User: The target is a peptidase M41 domain-containing protein from Streptomyces.

Target sequence: MTTELARLRIRDCLAFDDRQYLLFTAVHEAGHAVAGAATGDFWMGETVLTIHPGALTDAYTEVSWGDIRTQLVYLPGGELAQMRWLHEQRLWTAMRGRATRNAALHDHAALRSLGFDWRARHAAAQEADAHLARHWSAVLDVAGRLAAAGRISGDEVCEVMNHHLFAP

Starting nanobody, numbered sequentially: QVQLQESGGGLVQAGGSLRLSCAASGSISSRSATGWYRQAPGKQRELVAAISSRGDTYYANSVKGRFTISRDNAANTVYLQMNSLKPEDTAVYYCNVNSHDRFGALYQYWGQGTQVTVSS

The predicted pose of the binder on its target:
């Protein structure tokens, strides 16, 4: 099965309409961006999403980090944000949970390639989840902007996060 | 698959200049960020400068105003111009490319490193 066919099957298992799928994908990228930015050791050029009607959403992000260990916090941010979003939106099912994990296999592979043990990866995932919880309104805002404009810069992500930190 | 080759390192007196080059085999994706890292003896590897595919740049505070990163996409090459060098800049310098495929999978590529030594 080609990588493209595997991703189409994952989309079928999610059973989202086009709008839900776009938001689901935008939440993944927003989760990465916010988790990374919250470390204070992260730089992002921009994130771009491209929508193909009835098909896959392509995504890319231009990232660098000061310490390579920062990737341990960045990489789990996408899947963790999607899981939180599914529960919050009352969209979670066991099938969608499995599909979300399958859609994040590339992030898991990148994590394993870094050579850190399970305990380090687990602790970093807990840190990422804490960042997402603290900045959840910013994650949703970033995702909405990304879905609407198809792109967002790292400066804009930081601006959004600062705005939400100081909101009542 | 991308292989990175650094060149231009060496020994230089404080106040001097060096230009590092990083040549990539294969195509550097328009979806990649490139950067220079350095690692001094006994220290962790740190990001020195980064440049996006659109030309947006980042510099560590310790090198701002002294170092300039640039990118020649046609030549598949990234440069680091290092001016007003200080002994504290002594390190092995590594080229890095962080690239995504169309589905968002992250691939990281590193060069072998080039030594920069700044004598007082």
């Amino acid at each position: 099965m080609t990588t493209e066919l595997a991703r189409l099957r994952i989309r079928d298992c999610l059973a989202f309409d086009d709008r839900q799928y776009l938001l689901f994908t935008a939440v993944h990228e927003a989760g990465h961006a916010v988790a990374g930015a919250a470390t204070g050791d992260f730089w992002m050029g921009e994130t771009v999403l491209t929508i193909h009607p009835g098909a896959l959403t392509d995504a890319y992000t231009e990232v660098s980090w000061g310490d390579i260990r920062t990737q341990l916090v960045y990489l789990p941010g996408g899947e963790l944000a999607q899981m939180r979003w599914l529960h919050e939106q009352r969209l979670w099912t066991a099938m969608r949970g499995r599909a979300t994990r399958n859609a994040a296999l590339h992030d898991h592979a990148a994590l394993r390639s870094l050579g850190f043990d399970w305990r380090a990866r687990h602790a970093a995932a807990q840190e990422a989840d804490a960042h997402l919880a603290r900045h959840w309104s910013a994650v949703l805002d970033v995702a909405g902007r990304l879905a609407a404009a198809g792109r967002i810069s790292g400066d804009e992500v930081c601006e959004v996060m600062n705005h939400h930190l100081f909101a009542p | 698959q991308v292989q990175l080759q650094e060149s231009g390192g060496g020994l230089v007196q404080a106040g001097g200049s060096l230009r590092l080059s990083c040549a990539a085999s294969g195509s550097i994706s328009s979806r990649s960020a490139t950067g220079w890292y350095r690692q001094a003896p006994g220290k962790q590897r740190e990001l020195v400068a980064a440049i996006s595919s659109r030309g947006d740049t980042y510099y560590a505070n310790s090198v701002k105003g002294r170092f300039t990163i640039s990118r020649d996409n046609a030549a598949n090459t990234v440069y680091l111009q290092m001016n007003s060098l200080k002994p504290e800049d002594t390190a092995v310098y590594y080229c890095n490319v962080n690239s995504h495929d169309r589905f968002g999978a992250l691939y990281q590529y590193w060069g072998q490193g080039t030594q920069v030594t700044v004598s007082s």

Expert: All structures and binding effects here are predicted by computer, not measured.

User: Binder S32 grazes target E62, and binder A50 rests against target W43. Does the S32H/A50W mutant hold on more tightly?

Expert: Seemingly not; its predicted grip loosens greatly. No reliable binding arrangement emerges. Two larger rings may crowd the target's strands, though neither swap can be blamed individually.

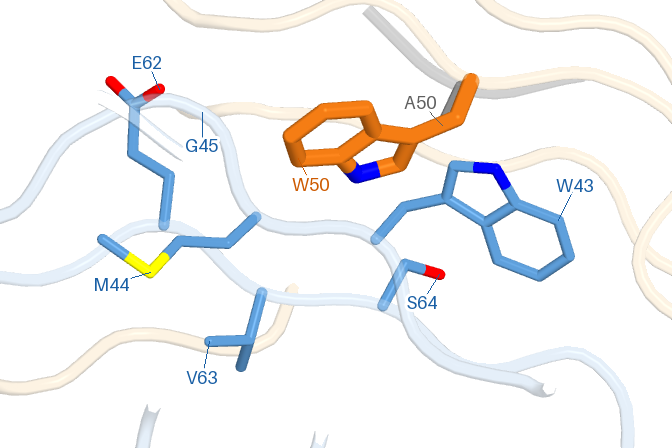
A50W near target W43, E62 and S64, with the old side chain gray, the new one orange and target residues blue. Here and below, any dashes link polar atoms that lie close in one sampled model; the text goes by what most predictions agree on, which may be fewer bonds.

User: In CDR3, L106 lies against target W65. Does L106H damage the interface?

Expert: Yes, predicted binding suffers badly, and the binder's placement becomes uncertain. Polar histidine is probably a poor substitute for greasy leucine beside tryptophan.

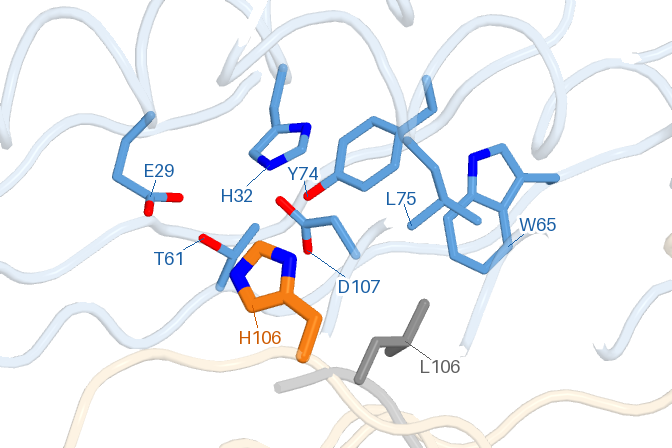
L106H with target W65, Y74 and L75.

User: CDR1's A33 touches target E62. Might A33L bind more poorly?

Expert: Yes, much poorer binding is expected. The complex cannot be modelled with confidence, perhaps because leucine needs more room than this spot offers.

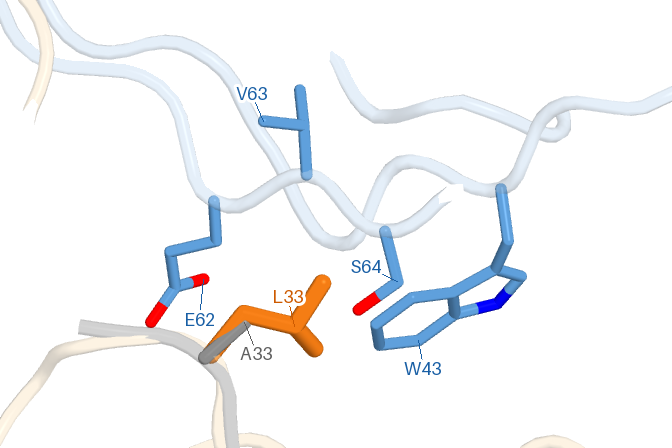
A33L overlaid on the earlier design's pose, near target W43 and E62.

User: CDR2's Y58 leans on target W43. Does Y58L tighten the hold?

Expert: Seemingly not; the modelled hold is far weaker, with no dependable docking position. A flat aromatic ring may suit that tryptophan better than branched leucine does.

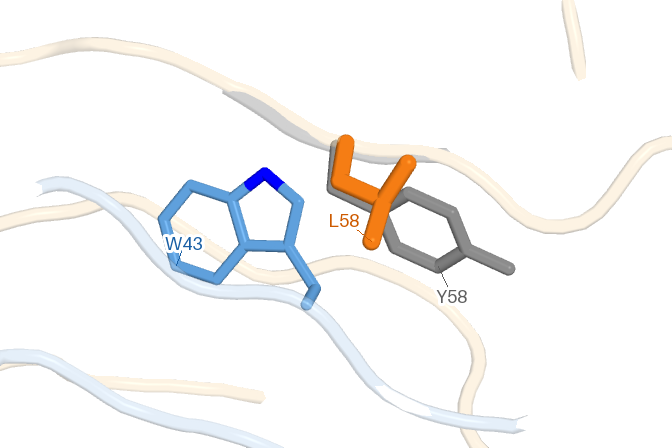
Y58L overlaid on the earlier design's pose, beside target W43.

User: Binder T57 brushes target W43, while binder Q108 hydrogen-bonds to target Q71. Does T57M/Q108S harm the interface?

Expert: Yes, predicted binding suffers. M57 still only brushes W43, and S108 seems too short to bond with Q71. Binder R102 also loses its salt bridge to target D58. The lost polar links may explain the drop, and the starting design remains the incumbent.

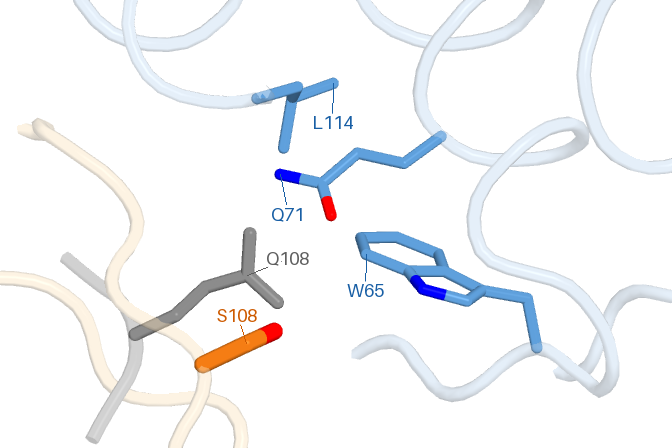
Q108S with target W65, Q71 and L114.

User: CDR2's S52 sits against target W43. Should we expect poorer binding from S52F?

Expert: No; it should bind far better. F52 spreads across target W43, M44, G45, E62, V63 and S64. The ring probably covers strand surface that serine leaves bare, outweighing a few contacts lost nearby. This mutant becomes the incumbent.

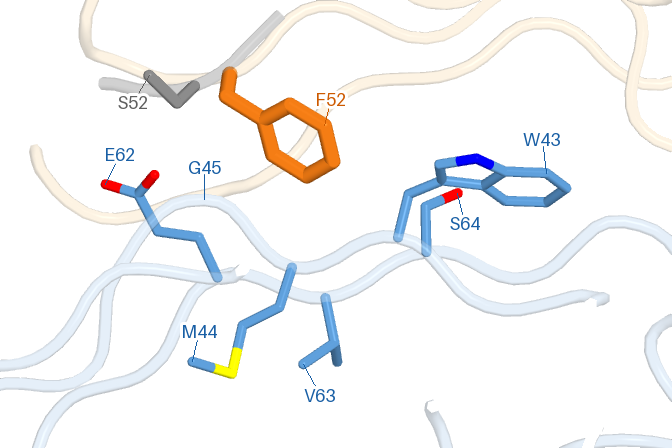
S52F with target W43 to G45 and E62 to S64.

User: Binder A33 now skims target E62 and V63, and binder S53 hydrogen-bonds to E62. Does A33P/S53D grip more tightly?

Expert: Seemingly not; the computed grip weakens sharply, and no trustworthy arrangement is found. Aspartate could repel target E46 and E62, or proline could distort the binder's backbone.

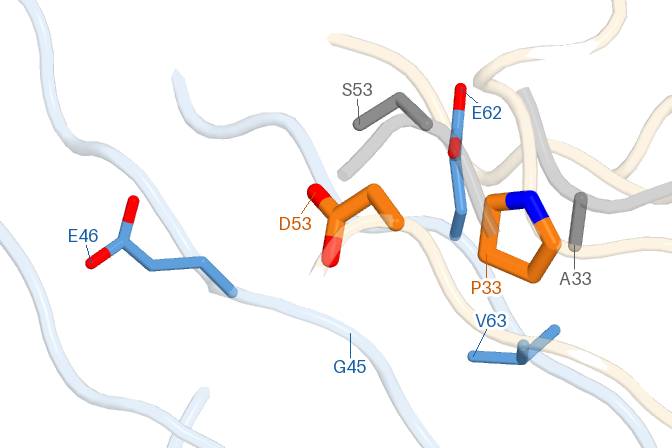
A33P/S53D near target E46, E62 and V63.

User: Besides S53's bond to target E62, binder F103 contacts target T3, E4 and R7. Does S53R/F103L damage the interface?

Expert: Yes, binding likely suffers in the prediction. R53 forms salt bridges with target E46 and E62 but approaches the like-charged target R151. L103 keeps T3 and R7 and loses E4. Either repulsion or the missing ring might outweigh the new bridges.

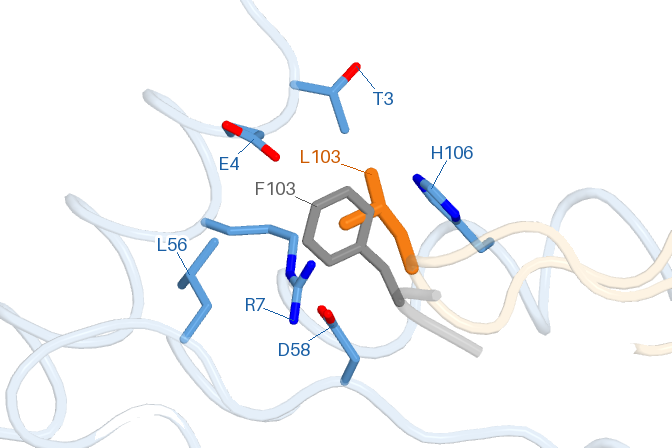
F103L with target T3, E4 and R7.

User: Binder D56 hardly reaches target G45, and binder A105 rests on target H106. Might D56R/A105G bind more poorly?

Expert: No; it should bind better, and it takes over as incumbent. R56 hydrogen-bonds to the G45 backbone and forms a salt bridge with target D155. G105 largely lets go of H106, while binder H100 gains contact with target H32. The charge reversal looks helpful, but glycine may contribute by letting CDR3 resettle.

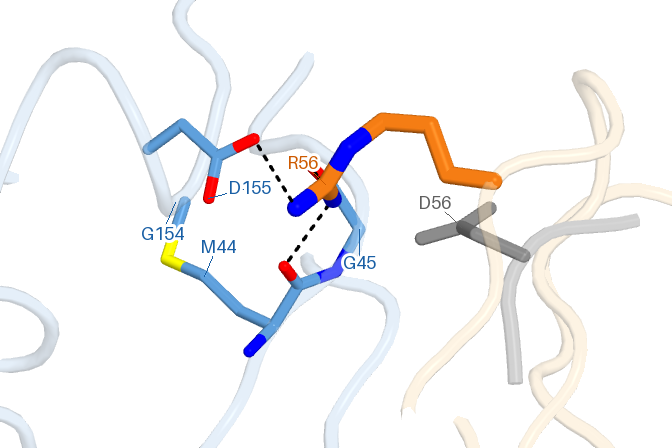
D56R with target M44, G45 and D155.

User: Binder F52 covers target W43, M44, G45, E62 and S64; binder S99 grazes target T61 and V63. Does F52V/S99L hold on more tightly?

Expert: Seemingly not; the predicted hold loosens considerably. V52 gives up M44 and S64, and L99 finds no lasting partner. Reduced coverage at 52 would fit the earlier gain from phenylalanine, though L99 may share the blame.

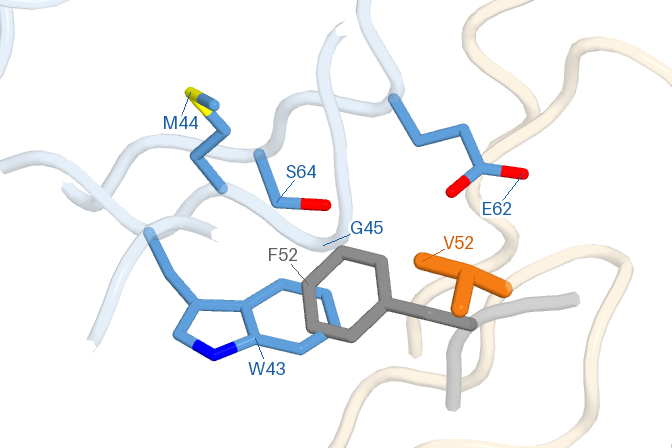
F52V with target W43, M44, G45, E62 and S64.

User: CDR1's R31 lies along target Y60. Does R31Y hurt the interface?

Expert: Yes, modelled binding suffers heavily. Y31 makes no consistent contact, and the binder shifts, separating its A33 from target E62 and its L47 from target W65. Arginine's flexible chain may fit against Y60 where a rigid ring cannot.

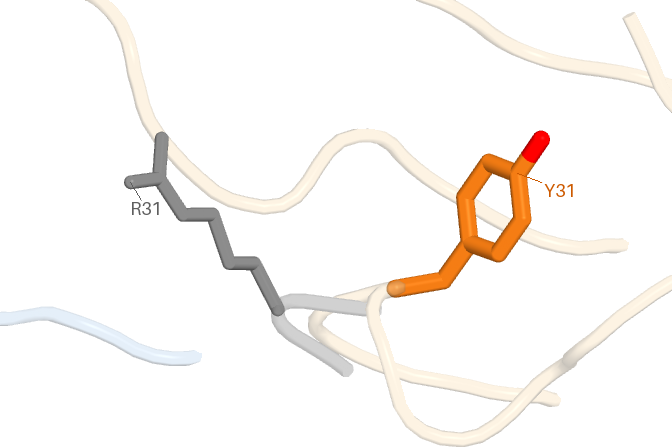
R31Y with the old binder overlaid on the new pose and no target residue close enough to draw.

User: Binder R56 links to target G45 and D155. Binder R102 now forms a salt bridge with target E29 and contacts target H28, A59 and A103. Might R56S/R102E bind more poorly?

Expert: Yes, poorer binding is expected. S56 loses both links. E102 keeps its backbone bond to A59 but puts negative charge beside E29. Both acidic target residues lose their positive partners, which probably explains the decline.

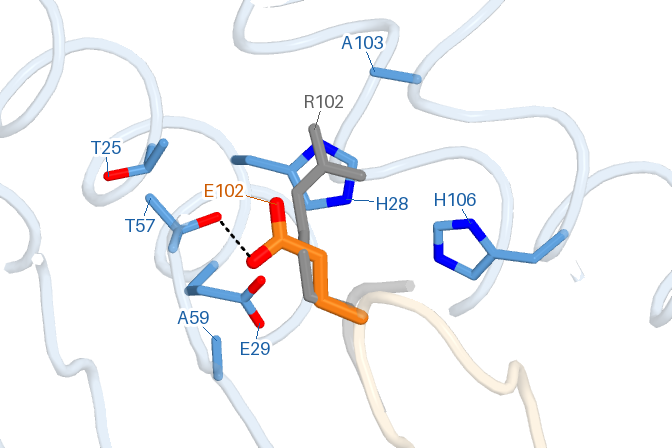
R102E with target H28, E29, A59 and A103.

User: Binder F103 now touches target R7 and A103, with a backbone bond to target H106, which binder G104 only brushes. Does F103W/G104Q grip more tightly?

Expert: Seemingly yes; predicted binding improves, making this the incumbent. W103 keeps those contacts, adds target I10 and D58, and hydrogen-bonds to the backbone of target T57. Q104 stays marginal. Tryptophan's larger ring and NH donor are the likelier cause, although the swaps come together.

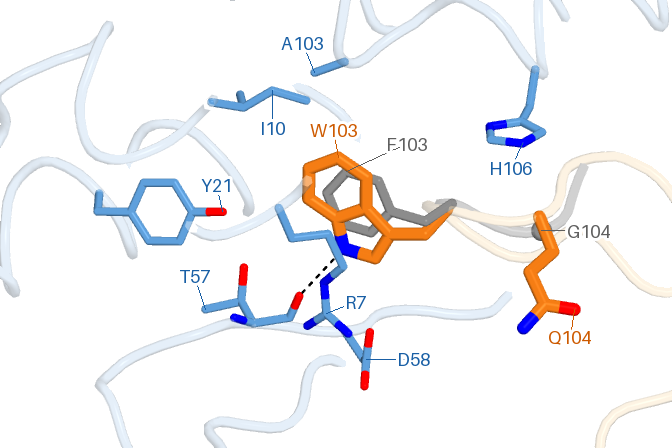
F103W/G104Q with target R7, I10, T57, D58 and H106.

User: Binder A33 is resting on target E62 again. Does A33G damage the interface?

Expert: No, predicted binding holds about level, so the incumbent stays. G33 only skims target E62 and V63, while binder F52 regains V63. Given the leucine result, smallness seems to matter more here than alanine's own contact.

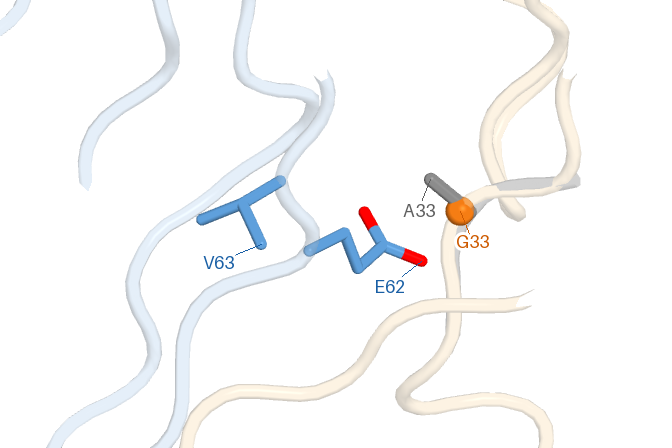
A33G beside target E62 and V63.

User: Binder R54 forms a salt bridge with target E46, close to target R151, and binder S99 still grazes target T61 and V63. Might R54K/S99G bind more poorly?

Expert: No; binding should be similar, and the incumbent stands. K54 keeps both the bridge and the like-charged neighbor, and G99 stays peripheral. Binder N98 loses its hydrogen bond to V63 at little apparent cost. Preserving the charge probably keeps the change quiet.

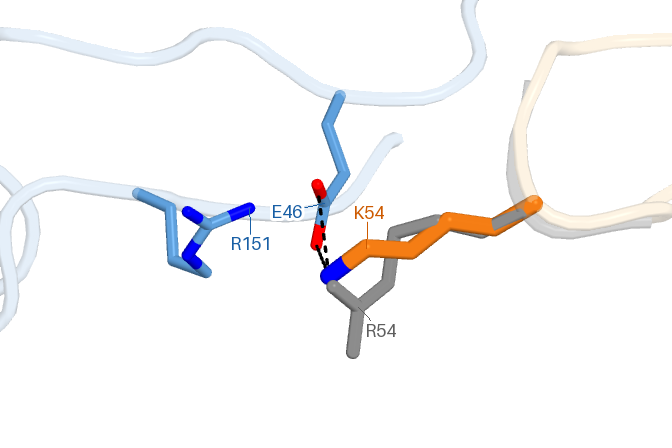
R54K with target E46 and R151.

User: Which design is best overall, and what does this target want?

Expert: The best carries S52F/D56R/F103W/G104Q/A105G. It is predicted to bind far better than the start, with a confidently modelled interface.

Its sequence: QVQLQESGGGLVQAGGSLRLSCAASGSISSRSATGWYRQAPGKQRELVAAIFSRGRTYYANSVKGRFTISRDNAANTVYLQMNSLKPEDTAVYYCNVNSHDRWQGLYQYWGQGTQVTVSS

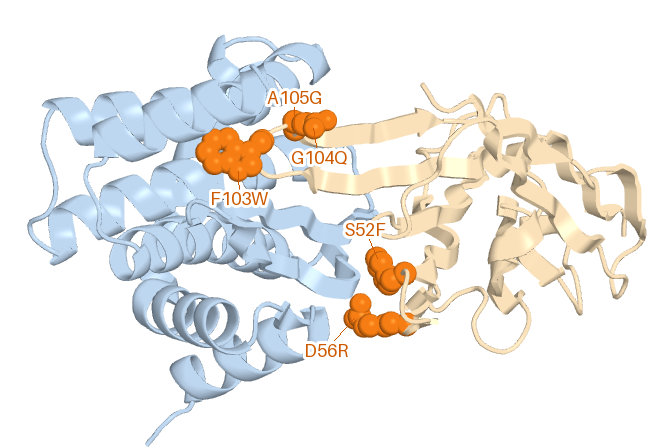
The final complex, with the target pale blue, the binder pale orange and side chains that differ from the start as orange spheres.

The predictions favor aromatic cover on the target's strands around W43, supplied by binder F52 and Y58, and binder L106 against target W65. Tryptophan at binder 103 appears to suit the site by target R7 and I10. Binder H100 and N98 bond to the target's backbone at T61 and V63, though neither is swapped.

They also favor positive side chains at binder 54, 56 and 102, facing target E46, D155 and E29, and keeping binder S53 and Q108 for hydrogen bonds to target E62 and Q71. That evidence comes from paired swaps, so it is less certain.

Single swaps argue against bulk at binder 33, tyrosine replacing R31, leucine replacing Y58 and histidine replacing L106. Paired swaps caution against large rings at binder 32 and 50, acids at 53 or 102, and arginine at 53, where new salt bridges come with positive charge beside target R151.